Scientist: The target is a deazaflavin-dependent oxidoreductase of the nitroreductase family, from the Terrabacteria group: MPVIELTTIGRKSGQERAVLLTSPLQEGDTLVVVASRGGDDHHPAWYLNLVQNPQVGVVLKGQPKQQMTARVATSAERERMWPTVTATYKGYAGYQSKTDREIPLVLLEPIS

The starting binder is a nanobody: EVQLVESGGGLVQAGGSLRLSCVASGITVSDTPLAWYRQPPGNERDWVATIYRTTTDYADSVKGRFTVSRDNAKNTLYLQMNSLEPEDTATYYCWDFPGEIWGQGTLVTVSS

Here is the predicted structure of the unmutated complex.
Amino acid sequence: MPVIELTTIGRKSGQERAVLLTSPLQEGDTLVVVASRGGDDHHPAWYLNLVQNPQVGVVLKGQPKQQMTARVATSAERERMWPTVTATYKGYAGYQSKTDREIPLVLLEPIS
Amino acid sequence: EVQLVESGGGLVQAGGSLRLSCVASGITVSDTPLAWYRQPPGNERDWVATIYRTTTDYADSVKGRFTVSRDNAKNTLYLQMNSLEPEDTATYYCWDFPGEIWGQGTLVTVSS
């Protein structure tokens, strides 16, 4: 799983907020990330931020920061992708089992 | 529940060595991408090192002085810090990338 730095705009502060995440699945240049928060019942802040402002910055190791558009996976997309996500890292299934919140998948899509 | 508990911090003279521990529960250290971060007083958290399976990576400022490792039987992540300098003074945290979980931190103070 590659490590990425995701920069979102804080929905309360308006300031840039960066987190390091893993991407368990890539489809072409699209990076999939998981809003796990360790199986907590609340979404992580970066997820709430990108729902409000989908323009995000992404840094892959060895590459300059690029702008991407964040999109929450549809239910059909999530159902399709979840088996690969959990096969890549079994802990995601563990996090999902700890909460009634359906842990979202987020697609980070390149801006052309 | 996922918990990360750091320990091993303390006061050490410049040039000394210290080993930090991060005991994990609710995840398997051998399968989880994990990192060490540090937060110097009055500053933001800075990445220190990452370990995932057979891959390790280090910030330039600690390369050659710090070594990340793990003991899978004890489900514990370690940070061996050698040749410590006063600028290494910080609260050190371990980080669960997929779960987005921080530990509570352990303070390291390096005196001249």
């Amino acid at each position: 799983m590659p490590v990425i730095e995701l920069t979102t705009i804080g929905r309360k502060s308006g300031q840039e907020r960066a987190v390091l995440l893993t991407s368990p699945l890539q489809e072409g240049d699209t990076l999939v990330v998981v809003a796990s928060r360790g199986g907590d019942d609340h979404h992580p802040a970066w997820y709430l931020n990108l729902v409000q402002n989908p323009q995000v910055g992404v840094v892959l190791k060895g590459q300059p920061k690029q702008q991407m558009t964040a999109r929450v996976a549809t239910s059909a997309e999530r159902e399709r992708m979840w088996p690969t996500v959990t096969a890549t890292y079994k802990g995601y299934a563990g996090y999902q089992s700890k909460t009634d919140r359906e842990i979202p998948l987020v697609l980070l899509e390149p801006i052309s | 529940e996922v918990q990360l508990v750091e320990s091993g911090g303390g006061l050490v003279q410049a040039g000394g060595s210290l080993r930090l521990s991060c005991v994990a529960s609710g995840i398997t250290v051998s399968d989880t991408p994990l990192a060490w971060y540090r937060q110097p007083p009055g500053n933001e958290r800075d990445w220190v090192a990452t370990i995932y399976r057979t891959t390790t990576d280090y910030a330039d400022s600690v390369k050659g002085r710090f070594t990340v490792s793990r003991d899978n039987a004890k489900n514990t992540l370690y940070l061996q810090m050698n040749s410590l300098e006063p600028e290494d003074t910080a609260t050190y945290y371990c980080w669960d990338f997929p779960g987005e979980i921080w530990g509570q931190g352990t303070l390291v103070t390096v005196s001249s």

Where do they meet?

Colleague: Numbering each chain sequentially, without an antibody scheme, the binder's CDR3 loop lies across target strand residues V3 and L20 to T22, loop residues S36 to G38, and the aromatics W46, Y89, Y92 and Y95. CDR1 also reaches target Y89 and Y95, while CDR2 meets target M1 and K61. All structures and binding changes here are computed predictions, not experimental observations.

Scientist: The first round makes Y52E in CDR2 and F97Y in CDR3. Y52 touches target M1, and F97 rests on target V3, L20, L21 and T22. What happens?

Colleague: The calculation strongly favors the pair, and both are kept. E52 hydrogen-bonds to the target's M1 backbone, while Y97 retains only V3 and T22. Binder G26 gains a backbone hydrogen bond to target K98, and binder W95 meets target L20. The new bonds may help, but neither change can be credited alone.

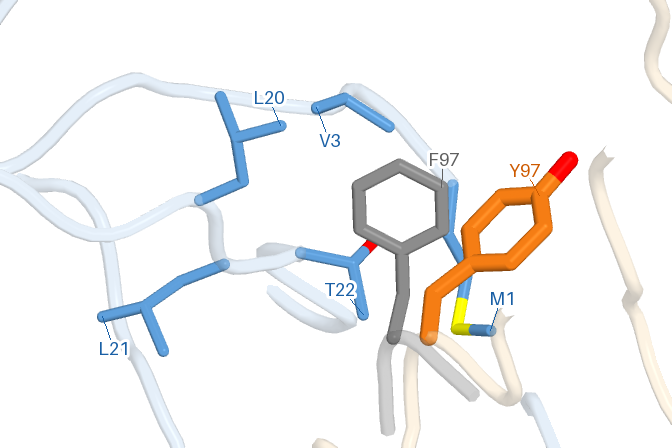
Binder change F97Y, with the old side chain gray, the new one orange, and target M1, V3 and L20 to T22 blue. Here and below, any dashes link polar atoms that lie close in one sampled model; the text counts only contacts that most of the models share.

Scientist: What about adding G26K and D31R in CDR1, with I101V in CDR3? G26 bonds to target K98, D31 grazes target Y89, and I101 contacts target G38.

Colleague: They are predicted to weaken binding and are dropped. K26 has no steady contact, R31 still only grazes Y89, and V101 just brushes G38. The lost bond and looser packing may explain it.

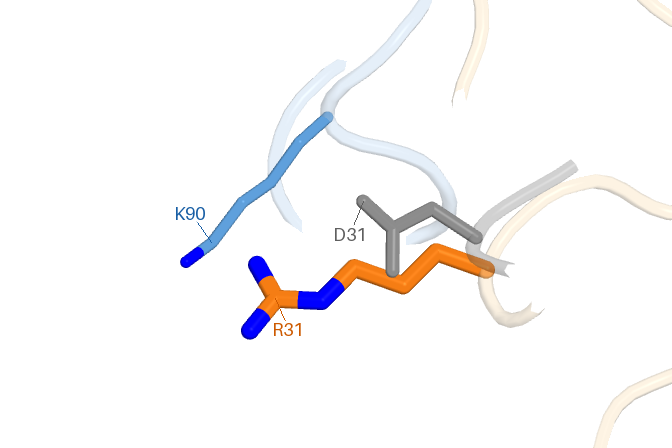
Binder change D31R with target K90.

Scientist: And D96G, Y97S and E100W in CDR3? D96 hydrogen-bonds to target Y95, and Y97 touches target V3 and T22. E100 lies against target L21, R37 and W46, bonding to W46 and the S36 backbone.

Colleague: The calculation strongly disfavors them, and cannot place this variant reliably. Removing two hydrogen-bonding carboxylates and the ring at 97 plausibly loosens the loop's hold.

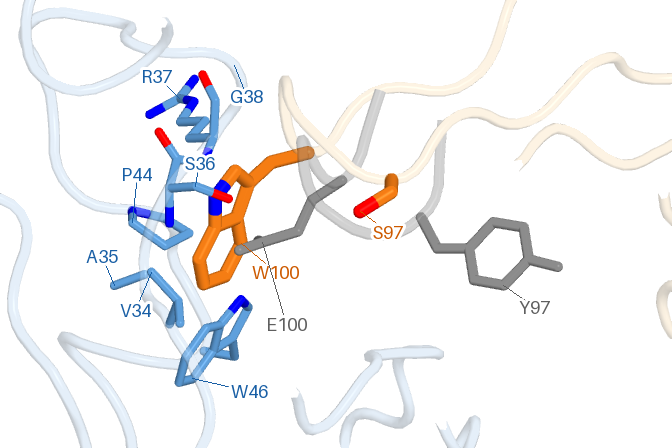
E100W and Y97S laid onto the earlier design's pose, with target V34 to G38, P44 and W46.

Scientist: Suppose D96T and Y97W replace that same pair, which touches target Y95, V3 and T22?

Colleague: Predicted binding weakens greatly, with no dependable contacts to inspect. Threonine may not reproduce the aspartate's bond, and tryptophan may be too bulky beside the strands.

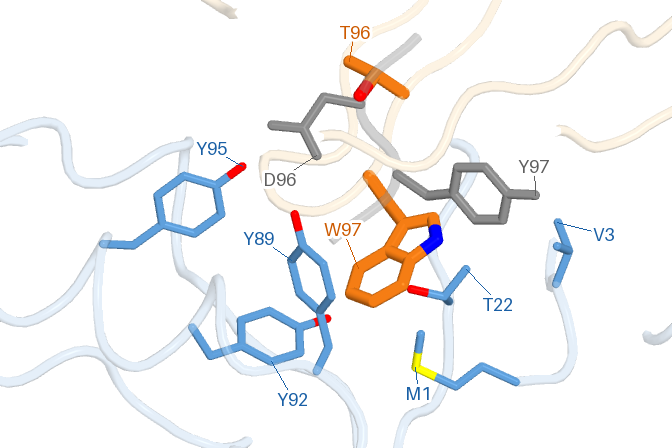
Y97W and D96T with target V3, T22, Y89, Y92 and Y95.

Scientist: Next come Y97F, P98M and G99N in CDR3. Y97 meets target V3 and T22. P98 contacts target M1, Y89 and Y92, its backbone bonding to S36, and G99's backbone bonds to target G38 and Y95.

Colleague: This round is heavily disfavored by the calculation, and its binding geometry is uncertain. Phenylalanine fits at 97 in the starting design, so I suspect the other changes: replacing rigid proline and flexible glycine could reshape the loop.

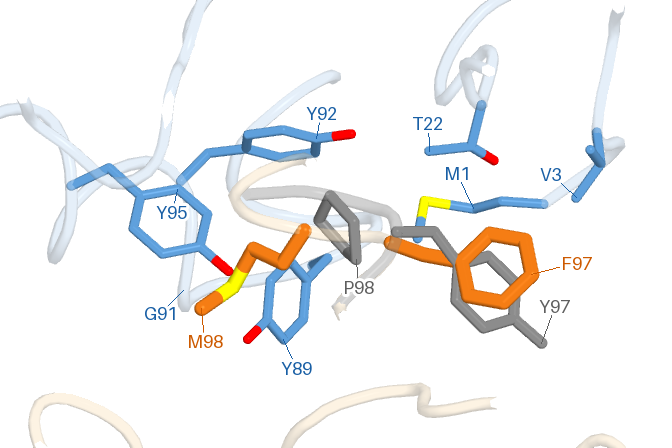
P98M and Y97F laid onto the earlier design's pose, with target M1, V3, T22, Y89 and Y92.

Scientist: How about Y97L, P98R and I101F? The old residues lie against the target's strands, its tyrosines Y89 and Y92, and its G38, respectively.

Colleague: They are predicted to weaken binding sharply. No trustworthy arrangement emerges, but arginine would put a long, charged chain where compact proline fits among aromatic rings.

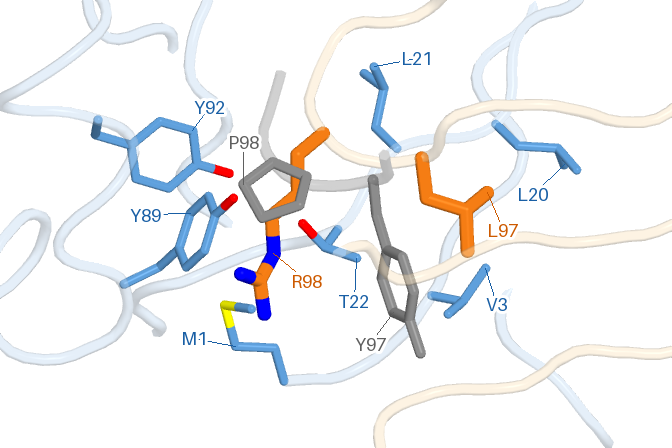
P98R and Y97L with target V3, L20 to T22, Y89 and Y92.

Scientist: Then P33N in CDR1 with Y97T? P33 touches target M1 and Y89, and Y97 touches target V3 and T22.

Colleague: The calculation disfavors the pair. T97 contacts target L20, L21 and T22, but N33 only skims V3 and T22. Binder G26 loses its bond to target K98, and binder W102 loses target L20. Proline's packing and rigidity may be missed.

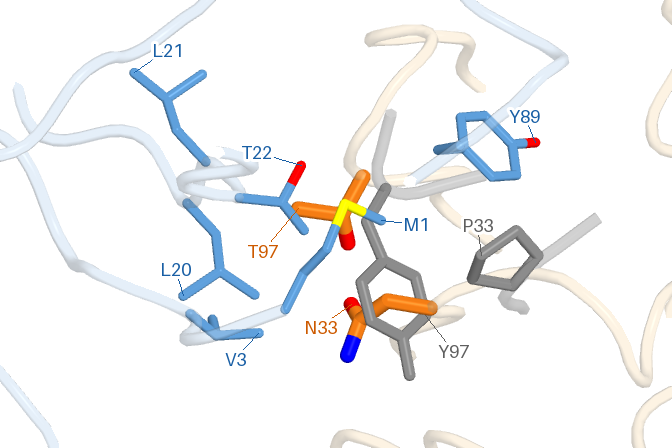
Y97T and P33N with target M1, V3, L20 to T22 and Y89.

Scientist: What of D31L, T32M and D96W? In CDR1, D31 grazes target Y89 and T32 hydrogen-bonds to it, while D96 bonds to target Y95.

Colleague: Binding is predicted to be much weaker, and the placement is unresolved. Exchanging small polar groups for larger hydrophobic ones could sacrifice those bonds and crowd the tyrosines.

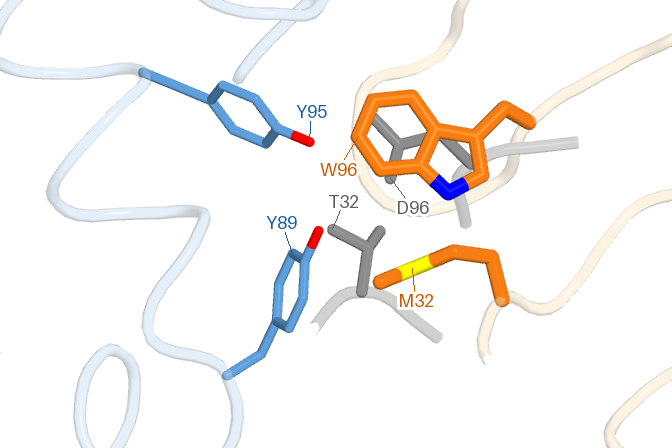
D96W and T32M with target Y89 and Y95.

Scientist: And G26Y, D96E and G99N? The old residues all make hydrogen bonds: G26 to target K98, D96 to target Y95, and G99 to target G38 and Y95.

Colleague: The calculation disfavors these by a wide margin, leaving the contacts unknown. Replacing both glycines may restrict backbone shapes that support those bonds.

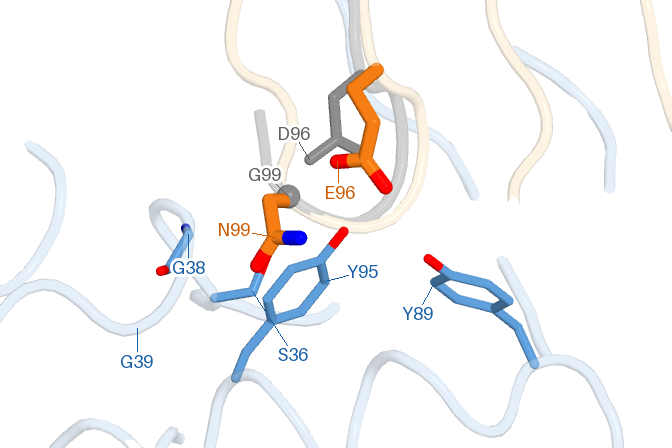
G99N and D96E laid onto the earlier design's pose, with target S36, G38, Y89 and Y95.

Scientist: D96E now comes with G26L and I27N in CDR1. G26 bonds to target K98, while I27 leans on target Y95, the partner of D96.

Colleague: The predicted weakening is large. E96 still hydrogen-bonds to target Y95, but L26 merely brushes target K98, and N27 hardly reaches target Y89 and Y95. That suggests the cost lies in CDR1, though the changes are not separated.

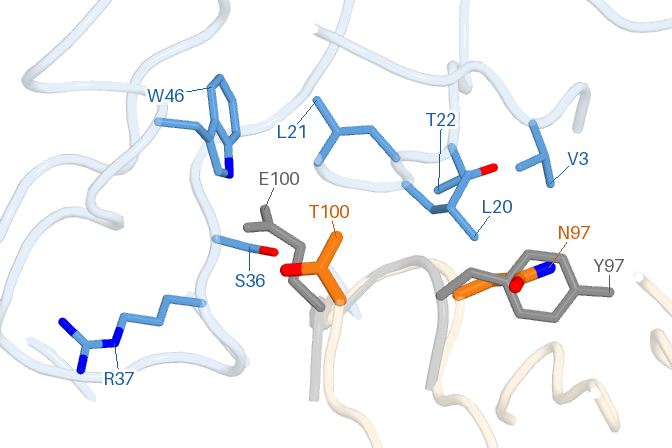
E100T and Y97N with target V3, L20 to T22, S36, R37 and W46.

Scientist: Now S30D and T32G in CDR1, with G99I in CDR3. S30 has no steady contact, T32 bonds to target Y89, and G99's backbone bonds to target G38 and Y95.

Colleague: Before that, one round belongs just ahead of the G26L, I27N and D96E round: Y97N with E100T. Y97 touches target V3 and T22, and E100 bonds to target S36 and W46. The pair is strongly disfavored by the calculation and has no reliable placement; shorter side chains may fail to reach those partners. Neither round is kept.

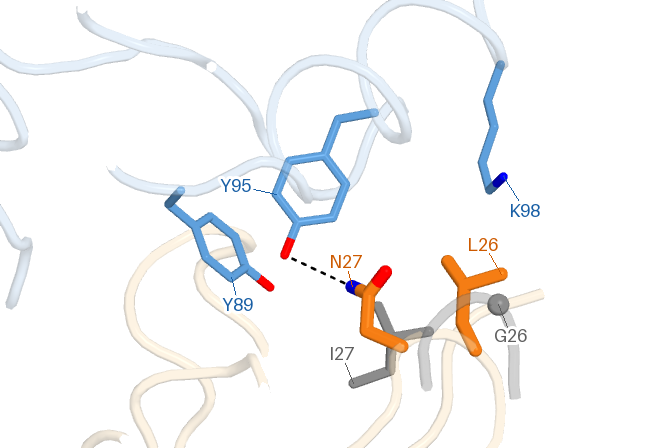
I27N and G26L with target Y89, Y95 and K98.

Scientist: So the best design so far carries only Y52E and F97Y. How do S30D, T32G and G99I fare on it?

Colleague: They are predicted to strengthen binding, and all are kept. D30 takes over bonding and packing with target Y89, which G32 only grazes. I99 rests against target G38 and Y95, and framework W47 meets target K61. The hydrogen bonds from binder positions 26, 96 and 99 disappear, so the new contacts apparently outweigh them. No single change is isolated.

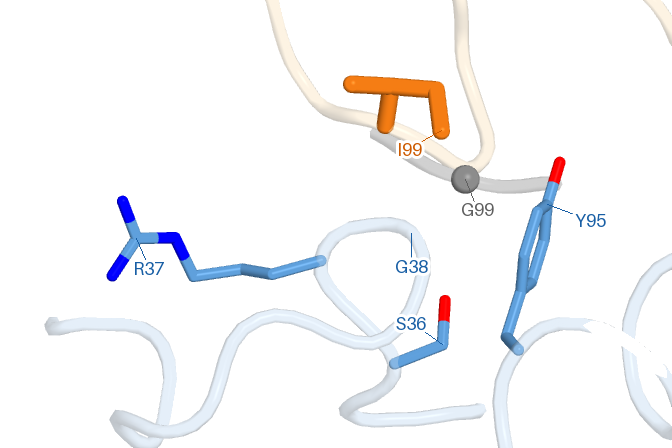
G99I with target S36, R37, G38 and Y95.

Scientist: From there, what do P33F and Y97D do? P33 now touches target M1 and T22, and Y97 covers target V3 and L20 to T22.

Colleague: The calculation strongly disfavors them and gives no convincing complex. Aspartate probably suits this largely hydrophobic patch poorly, and phenylalanine may crowd its edge.

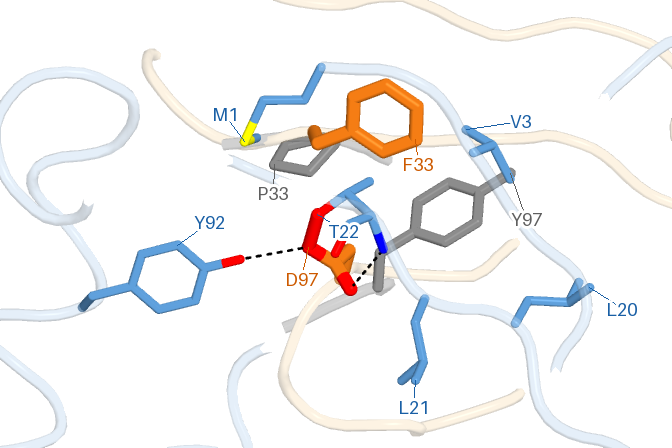
Y97D and P33F with target M1, V3, L20 to T22 and Y92.

Scientist: And D30E, G32D and E52N? D30 bonds to target Y89, G32 grazes it, and E52 bonds to the target's M1 backbone.

Colleague: Predicted binding falls steeply, and the geometry is uncertain. Acids at binder positions 30 and 32, flanking D31, might repel one another, while the shorter N52 might miss its partner.

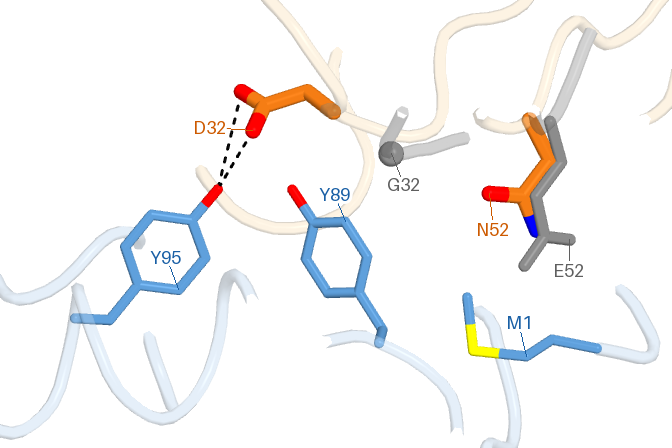
E52N and G32D with target M1, Y89 and Y95.

Scientist: What about D57H in CDR2 with Y97H? D57 forms a salt bridge with target K61, and Y97 covers the target's strand patch.

Colleague: Together they are heavily disfavored by the calculation. Their contacts are unresolved, but mostly neutral histidine would likely forfeit the salt bridge and offer the patch a smaller, more polar ring.

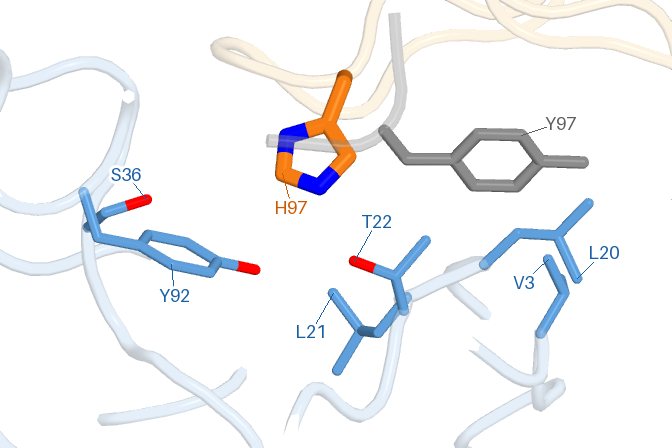
Y97H with target V3, L20 to T22, S36 and Y92.

Scientist: And Y97D with I99M? Y97 sits on that patch, and I99 against target G38 and Y95.

Colleague: The pair is predicted to weaken binding greatly, with no reliable placement. Burying a charge at 97 is again a plausible cause, though methionine may contribute.

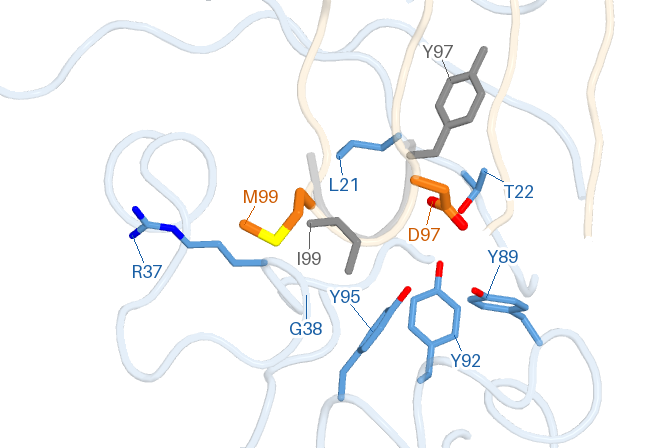
Y97D and I99M with target L21, T22, G38, Y89 and Y95.

Scientist: Which design is best overall?

Colleague: The one carrying S30D, T32G, Y52E, F97Y and G99I. The calculation strongly favors it over the start, with moderate confidence in its interface. Its sequence is: EVQLVESGGGLVQAGGSLRLSCVASGITVDDGPLAWYRQPPGNERDWVATIERTTTDYADSVKGRFTVSRDNAKNTLYLQMNSLEPEDTATYYCWDYPIEIWGQGTLVTVSS

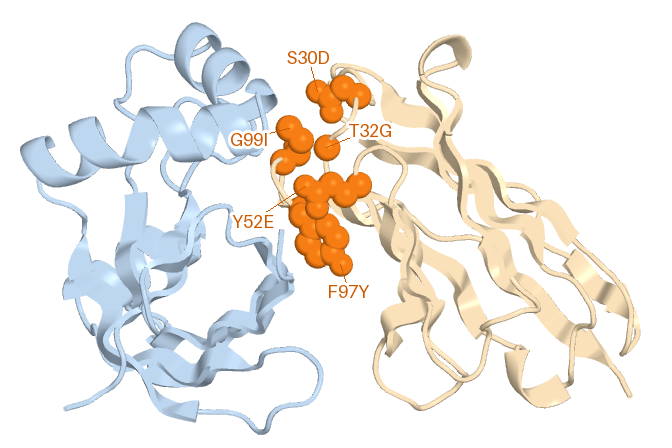
The final complex, with the target pale blue, the binder pale orange, and side chains differing from the start as orange spheres.

Scientist: What does this target want from a binder?

Colleague: The predictions favor a CDR3 with tyrosine, or possibly phenylalanine, at 97 over target V3 and L20 to T22. Beside it, they favor P98 against the target's tyrosines, I99 against target G38 and Y95, and E100 hydrogen-bonded to target W46. Binder Y37, W95 and W102 add aromatic packing around target L20.

At the edges, they favor compact G32 and P33, and acidic side chains with specific partners: D30 for target Y89, E52 for the target's M1 backbone, and D57 for target K61. They disfavor combinations that put small polar or charged residues at 97, replace either proline, or remove E100. Leucine, histidine and tryptophan at 97 also appear only in disfavored variants. Every round combines changes, so these preferences for single positions remain inferences.